The starting design was an 85-residue minibinder modelled against a lipocalin-like domain-containing protein from Maribacter, with its strands resting on the target's strands and neighbouring loops. All structures and binding effects described here are computed estimates and would need to be confirmed by experiment.

Starting design: GVPYRVESEQSEVVKVRIVKEEEESGIYEVEMEVLRDIEEEETPLIFIKFFDEEGRRVKMFPVFIMQKVRKGQRIRVRIRVPPPR

Target: MKRYALLFLFLVFLASCANDDDFGLESTQFVFSEQKWELTQMSGSVQNSETTGVEMEWQEYYIFSPEGTFVKSRTVGDELVEATGSFEVVEYENDLNHYLELTFETGNELAGNCTGDSKELLMYRSSTMISSLWMACDGPGLDYSLSKN

A model of the two together, with the target as the first chain:
Amino acid sequence: MKRYALLFLFLVFLASCANDDDFGLESTQFVFSEQKWELTQMSGSVQNSETTGVEMEWQEYYIFSPEGTFVKSRTVGDELVEATGSFEVVEYENDLNHYLELTFETGNELAGNCTGDSKELLMYRSSTMISSLWMACDGPGLDYSLSKN
Amino acid sequence: GVPYRVESEQSEVVKVRIVKEEEESGIYEVEMEVLRDIEEEETPLIFIKFFDEEGRRVKMFPVFIMQKVRKGQRIRVRIRVPPPR
């Protein structure tokens, strides 16, 4: 049995990324099936009011799915509350920013908005940061970072 | 055919086309052809726009490329688009 030929093929494992033109051609999707965004900073209306980590009043994240749905999870102390719904990316005239518009189906108490409805608006600050627009009506400043899962 | 047309807002990074529609679910398979080498740490954000037959934008979907890819590679993503009103 000449098994060192099979071992030789596996020894080129890392080099296959450089020499394999068909990698990903048959893939129906890349590793990005869900996006997790974690709350990393809270701020108030006064200068230097920022809190991070365990100093934040609550812990929170979103999971956005390719189907156009989200889960929002908030932990206050030991109490966990979840919300679900759908999302869309929207633009507004004369505004270069991209926004996530969330429509809540369950857990409406987690909707941080200025309108008092079942909607929430987040703004893309960069490819790895989104921020709540709830601060526009004296809500907290909430900044979320893309999780590297 | 497919009733929608797609574009990438980051047209220098990827070009896109619809390659399959799952009619009952409203799920579209969109093929992204990578137009330049992308390093793993770059993590570009791509907005894929869907337009109806009247040229109205009906959906914009965010896609991240979170891996090393080479110019000419084709990647598929599944996107749900609600039926037109």

Binder L45 and F47 in strand 4, together with M60, F61 and P62 in strand 5, covered a largely hydrophobic target surface around F87, V89, H98 and Y124. Binder F64 lay by target W37 and L146, while binder E9 and R57 sat near target E91. Strand 6 ran alongside the target loop containing Q29 and F30. Each trial was compared with the parent, meaning the best design up to that point.

Trial 1 made the replacement R76E in strand 6, where the arginine touched target T28 and formed a backbone-to-backbone hydrogen bond with target Q29. The change was predicted to be tolerated, without improvement, and the parent stayed. E76 only grazed target T28 and V31, but the binder shifted so that its T43 hydrogen-bonded to target S127 and K148. These new bonds may have offset the loss.

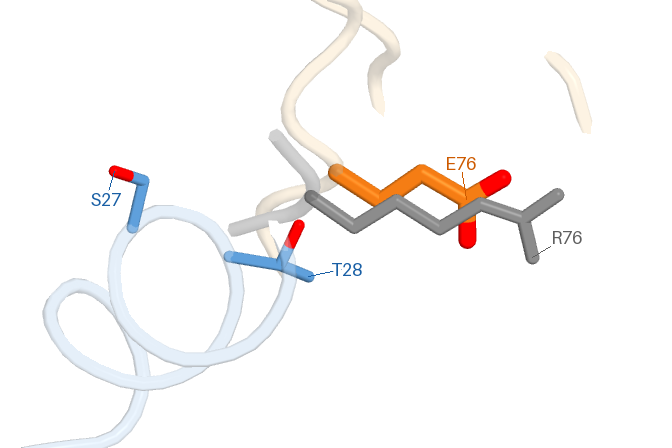
R76E near target S27 and T28, with the old side chain in gray, the new one in orange and target residues in blue. These views use one predicted model apiece and draw its polar contacts as dashes; the text goes by what most predictions agree on, which may be fewer bonds.

Trial 2 combined F47L and R74M. Binder F47 lay against target V89, H98 and Y124, whereas R74 had no lasting target contact. The pair was predicted to bind worse and was dropped. The variant could not be placed reliably on the target. Leucine may have filled the aromatic ring's space poorly, although the two replacements were not tested separately.

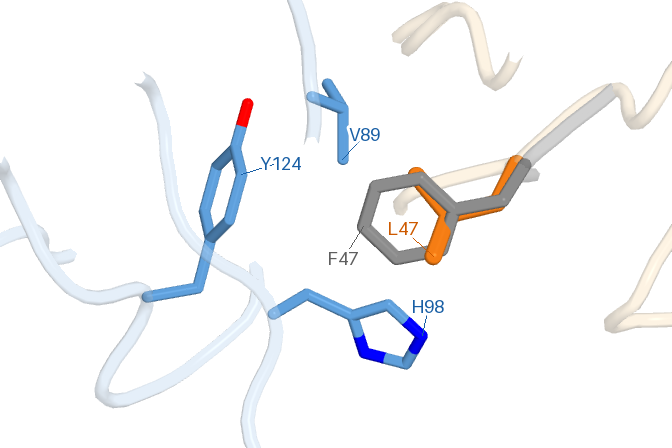
F47L with target V89, H98 and Y124.

In trial 3, E9R reversed the charge of a binder loop residue that hydrogen-bonded to target H98 and sat close to the likewise negative target E91. The variant was inferior by the score and was set aside. No dependable binding geometry emerged. Relieving the charge repulsion was apparently not enough, perhaps because the glutamate's bond to H98 mattered more.

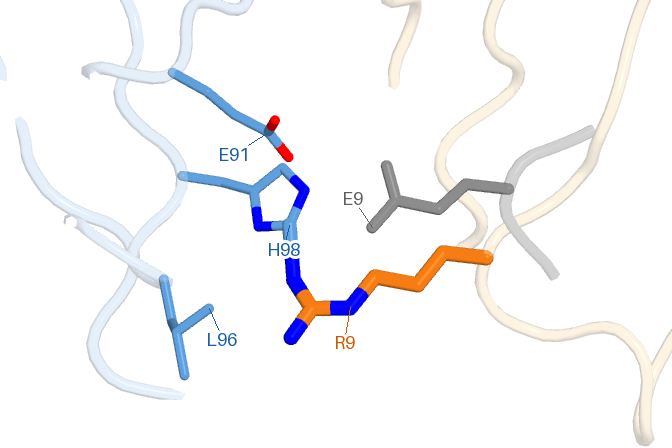
E9R with target E91, L96 and H98.

Trial 4 introduced Q67W in a binder loop, where glutamine lightly brushed target F30 and V31. It was about level with the parent by the score and was not kept. The tryptophan found no steady partner, while a shifted pose brought binder T43 to target S127 and T128. The large ring seemingly had no pocket to fill.

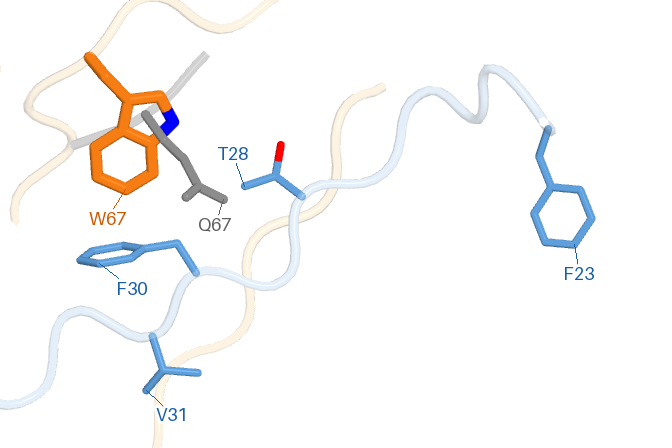
Q67W with target F23, T28, F30 and V31.

Trial 5 tested L45D, replacing a strand 4 leucine that rested against target Y124 and S127. This was predicted to be damaging, so leucine remained. The modelled complex was too uncertain to assign contacts. Aspartate is shorter and charged, and would probably pay to shed its water beside the tyrosine while offering little nonpolar surface.

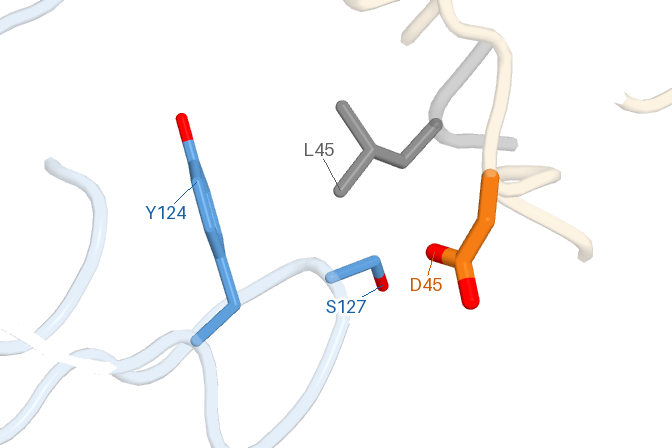
L45D with target Y124 and S127, the variant laid onto the parent's pose.

Trial 6 paired E9N with R80H. Binder E9 supplied the hydrogen bond to target H98, and R80 in strand 6 touched target E67. Predicted binding was worse, and neither replacement was retained. With no trustworthy pose, the cause could have been either site or both, though the result fitted a useful role for the glutamate.

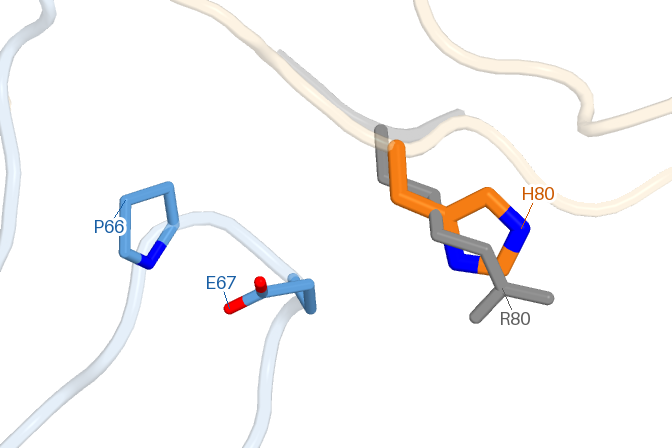
R80H with target P66 and E67.

Trial 7 exchanged two aromatic residues through F47S and F64E. The first ring contacted target V89, H98 and Y124, and the second contacted target Q35, W37, S127 and L146. The combination was inferior by the score and was discarded. It had no well-defined position on the target. Lost packing at position 47 or a new charge at position 64 could each have contributed.

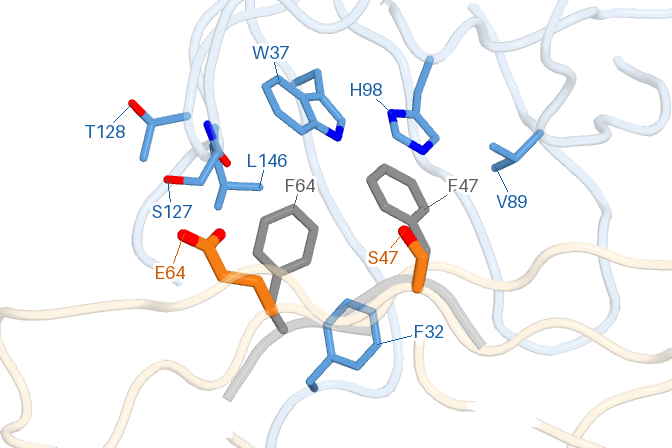
F64E and F47S laid onto the parent's pose, with target residues including W37, V89, H98, S127 and L146.

In trial 8, R57K altered the strand 5 residue that formed a salt bridge with target E91. The variant was predicted to bind better and became the parent. Lysine made the same salt bridge, so the contacts did not explain the gain. Its more compact charged group may simply have fitted this spot more comfortably.

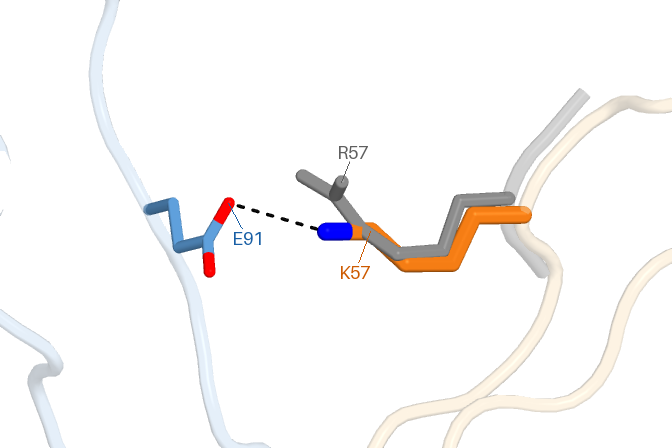
R57K with target E91.

Trial 9 placed E9P on the parent carrying K57, again removing the glutamate beside target H98 and E91. It was predicted to be severely damaging, and E9 stayed. No reliable pose was obtained. Proline has no side-chain group for hydrogen bonding and also restricts the backbone, so it may have distorted the loop as well as removing the bond to H98.

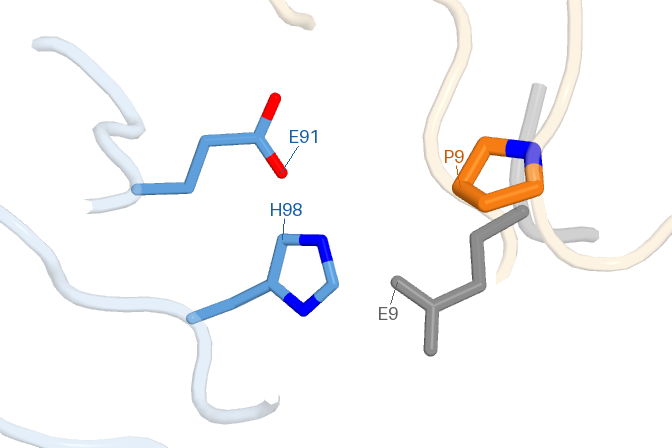
E9P with target E91 and H98.

Trial 10 made R70N and I75L together. Binder R70 was a loop residue without a consistent target partner, and I75 in strand 6 touched target V31 in this parent. The variant was superior by the score, and both replacements were carried forward. L75 reached target Q29 as well as V31, binder T43 met target K148, and N70 still made no steady contact. A closer fit of leucine to the target loop was plausible, but an indirect effect of N70 could not be excluded.

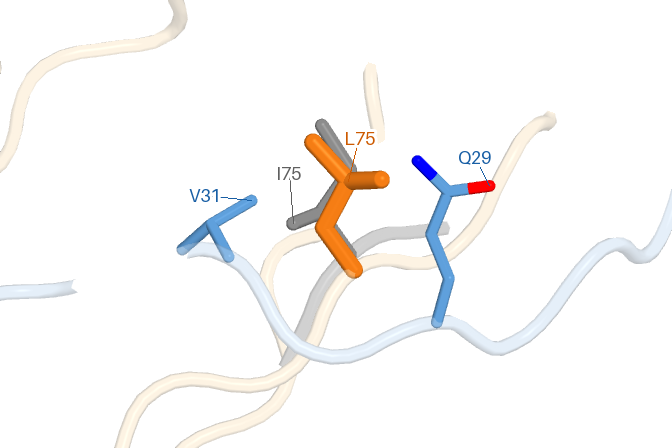
I75L with target Q29 and V31.

Trial 11 combined F47P, at the ring covering target V89, H98 and Y124, with Q67F, at a residue that now just skimmed target Q29. The result was far inferior by the score, leaving the parent in place. The binder's placement became uncertain. Proline would remove the aromatic packing and could disrupt strand 4, making it the likelier cause, although it was not tested alone.

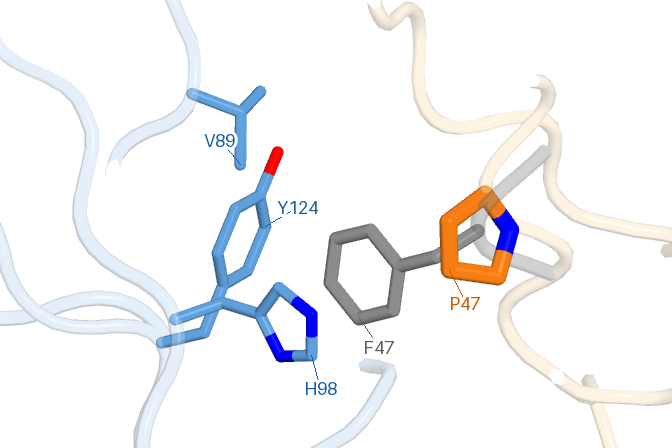
F47P with target V89, H98 and Y124.

In trial 12, M60A shortened a strand 5 side chain that stretched across target V89, E91 and H98. The replacement was predicted to be damaging and was not adopted. Alanine reached only V89. A salt bridge appeared between binder K49 and target E91, but it apparently did not make up for the surface that methionine had covered.

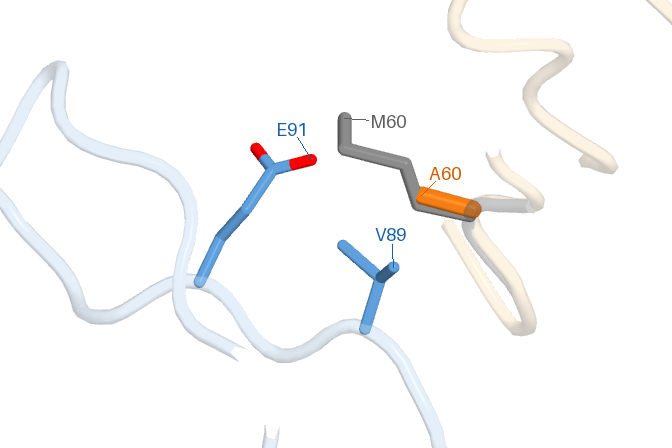
M60A with target V89 and E91, the parent laid onto the new pose.

Trial 13 joined P62V with Q73E. Binder P62 sat against target F87 and V89 and made a backbone hydrogen bond to target Q35, while Q73 had only marginal contact with target Q29. This variant was predicted to bind worse and was dropped. V62 kept only V89, and E73 still grazed Q29. Binder F61 lost target P66 and binder T43 lost target K148, although binder E9, K49 and M60 gained contacts with target H98, E91 and V90, respectively. Proline's ring may have seated strand 5 more snugly, but the added charge at position 73 could also have mattered.

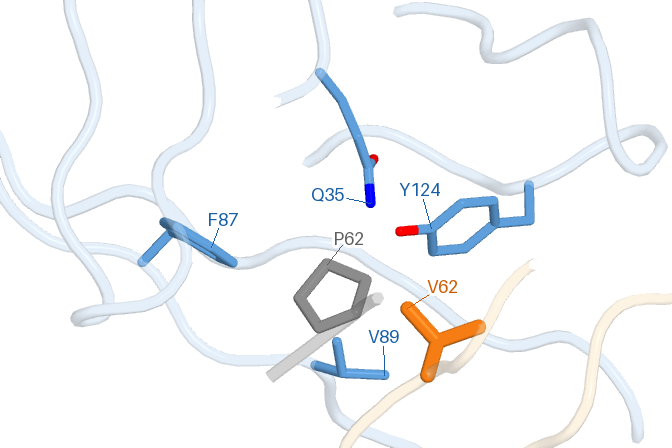
P62V with target Q35, F87, V89 and Y124.

Trial 14 introduced E29R and R76P. Binder E29 in strand 3 touched target F30. Binder R76 lay against target T28 and F30, and its backbone paired with those of target Q29 and V31. By the score the variant was inferior, so the parent was retained. In a shifted pose, R29 had no stable contact and P76 touched target F23 instead, while binder P62, L75 and R78 also lost interactions. Proline lacks a backbone amide hydrogen and probably broke the pairing, though the share due to E29R was unknown.

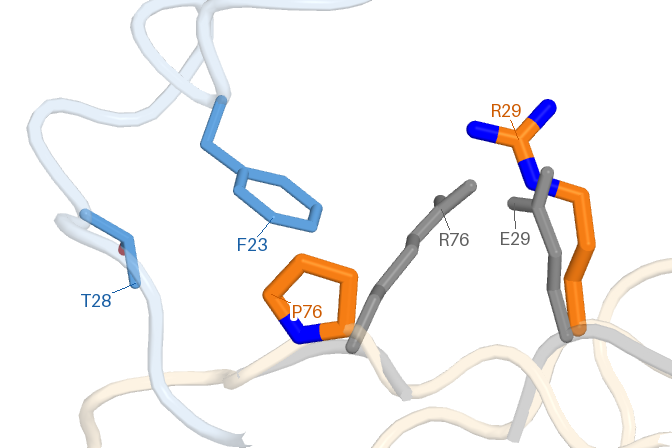
R76P and E29R with target F23 and T28, the parent laid onto the new pose.

Trial 15 made the single replacement F64N, removing the strand 5 ring that lay among target Q35, W37, S127 and L146. It was predicted to be strongly advantageous, and the variant became the parent. Asparagine hydrogen-bonded to the backbone of target S127 and still touched L146, although binder T43 and L75 lost their contacts with target K148 and Q29, respectively. The site seemed to suit a small, neutral side chain able to satisfy a backbone polar group. The earlier glutamate here was charged and came with F47S, so it had not shown that a ring was needed.

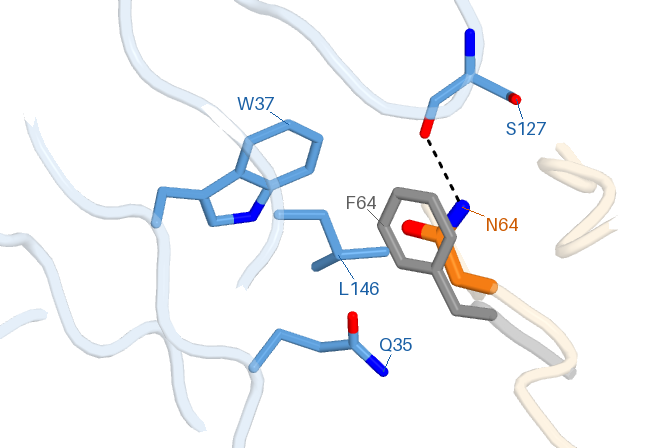
F64N with target Q35, W37, S127 and L146.

Trial 16 tested Q67M, at a binder glutamine that made only glancing contact with target V31. The replacement was predicted to be tolerated but brought no clear gain, and it was not kept. Methionine settled against target Q29 and V31. Extra contact at this apparently peripheral position seemed to be worth little.

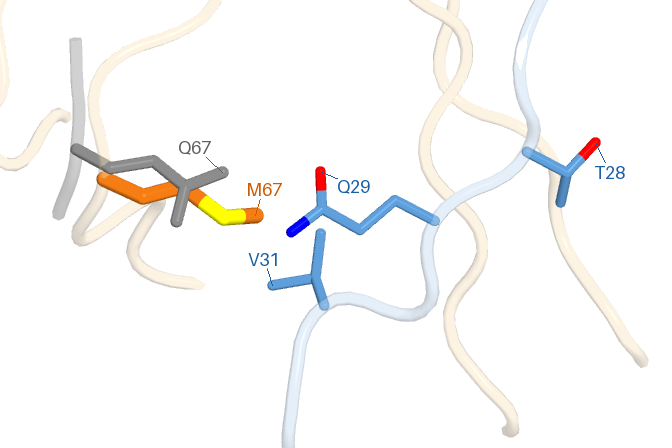
Q67M with target T28, Q29 and V31.

The best design overall was the trial 15 variant, carrying R57K, F64N, R70N and I75L. It was far superior to the starting design by the score, and its interface was predicted with confidence.

Final design: GVPYRVESEQSEVVKVRIVKEEEESGIYEVEMEVLRDIEEEETPLIFIKFFDEEGRKVKMFPVNIMQKVNKGQRLRVRIRVPPPR

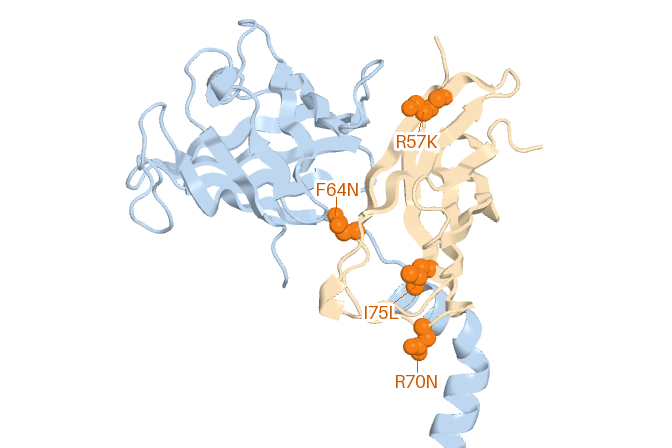
The whole final complex, with the target in pale blue, the binder in pale orange and side chains that differ from the start as orange spheres.

Taken together, the predictions favored a binder that covered target F87, V89, H98 and Y124 with nonpolar side chains, namely L45, F47, M60, F61 and P62. Single replacements supported leucine at 45 and the long reach of methionine at 60. Support for an aromatic ring at 47 and proline at 62 came only from paired replacements, and F61 was never varied.

Around that patch, the predictions favored specific polar partners: asparagine at binder position 64 for the backbone of target S127, lysine at 57 for target E91, and glutamate at 9 for target H98, despite the negative charge nearby. Along the target loop from Q29 to V31, the preferred design kept backbone pairing through binder position 76 and placed leucine at 75, whose benefit was seen only together with N70. Larger hydrophobic residues at binder position 67 offered no predicted gain. The changes to avoid were aspartate at 45, trimming side chains over the hydrophobic patch, and replacing E9, especially with proline, as well as probably proline at 47 or 76, where a regular strand backbone appeared to matter.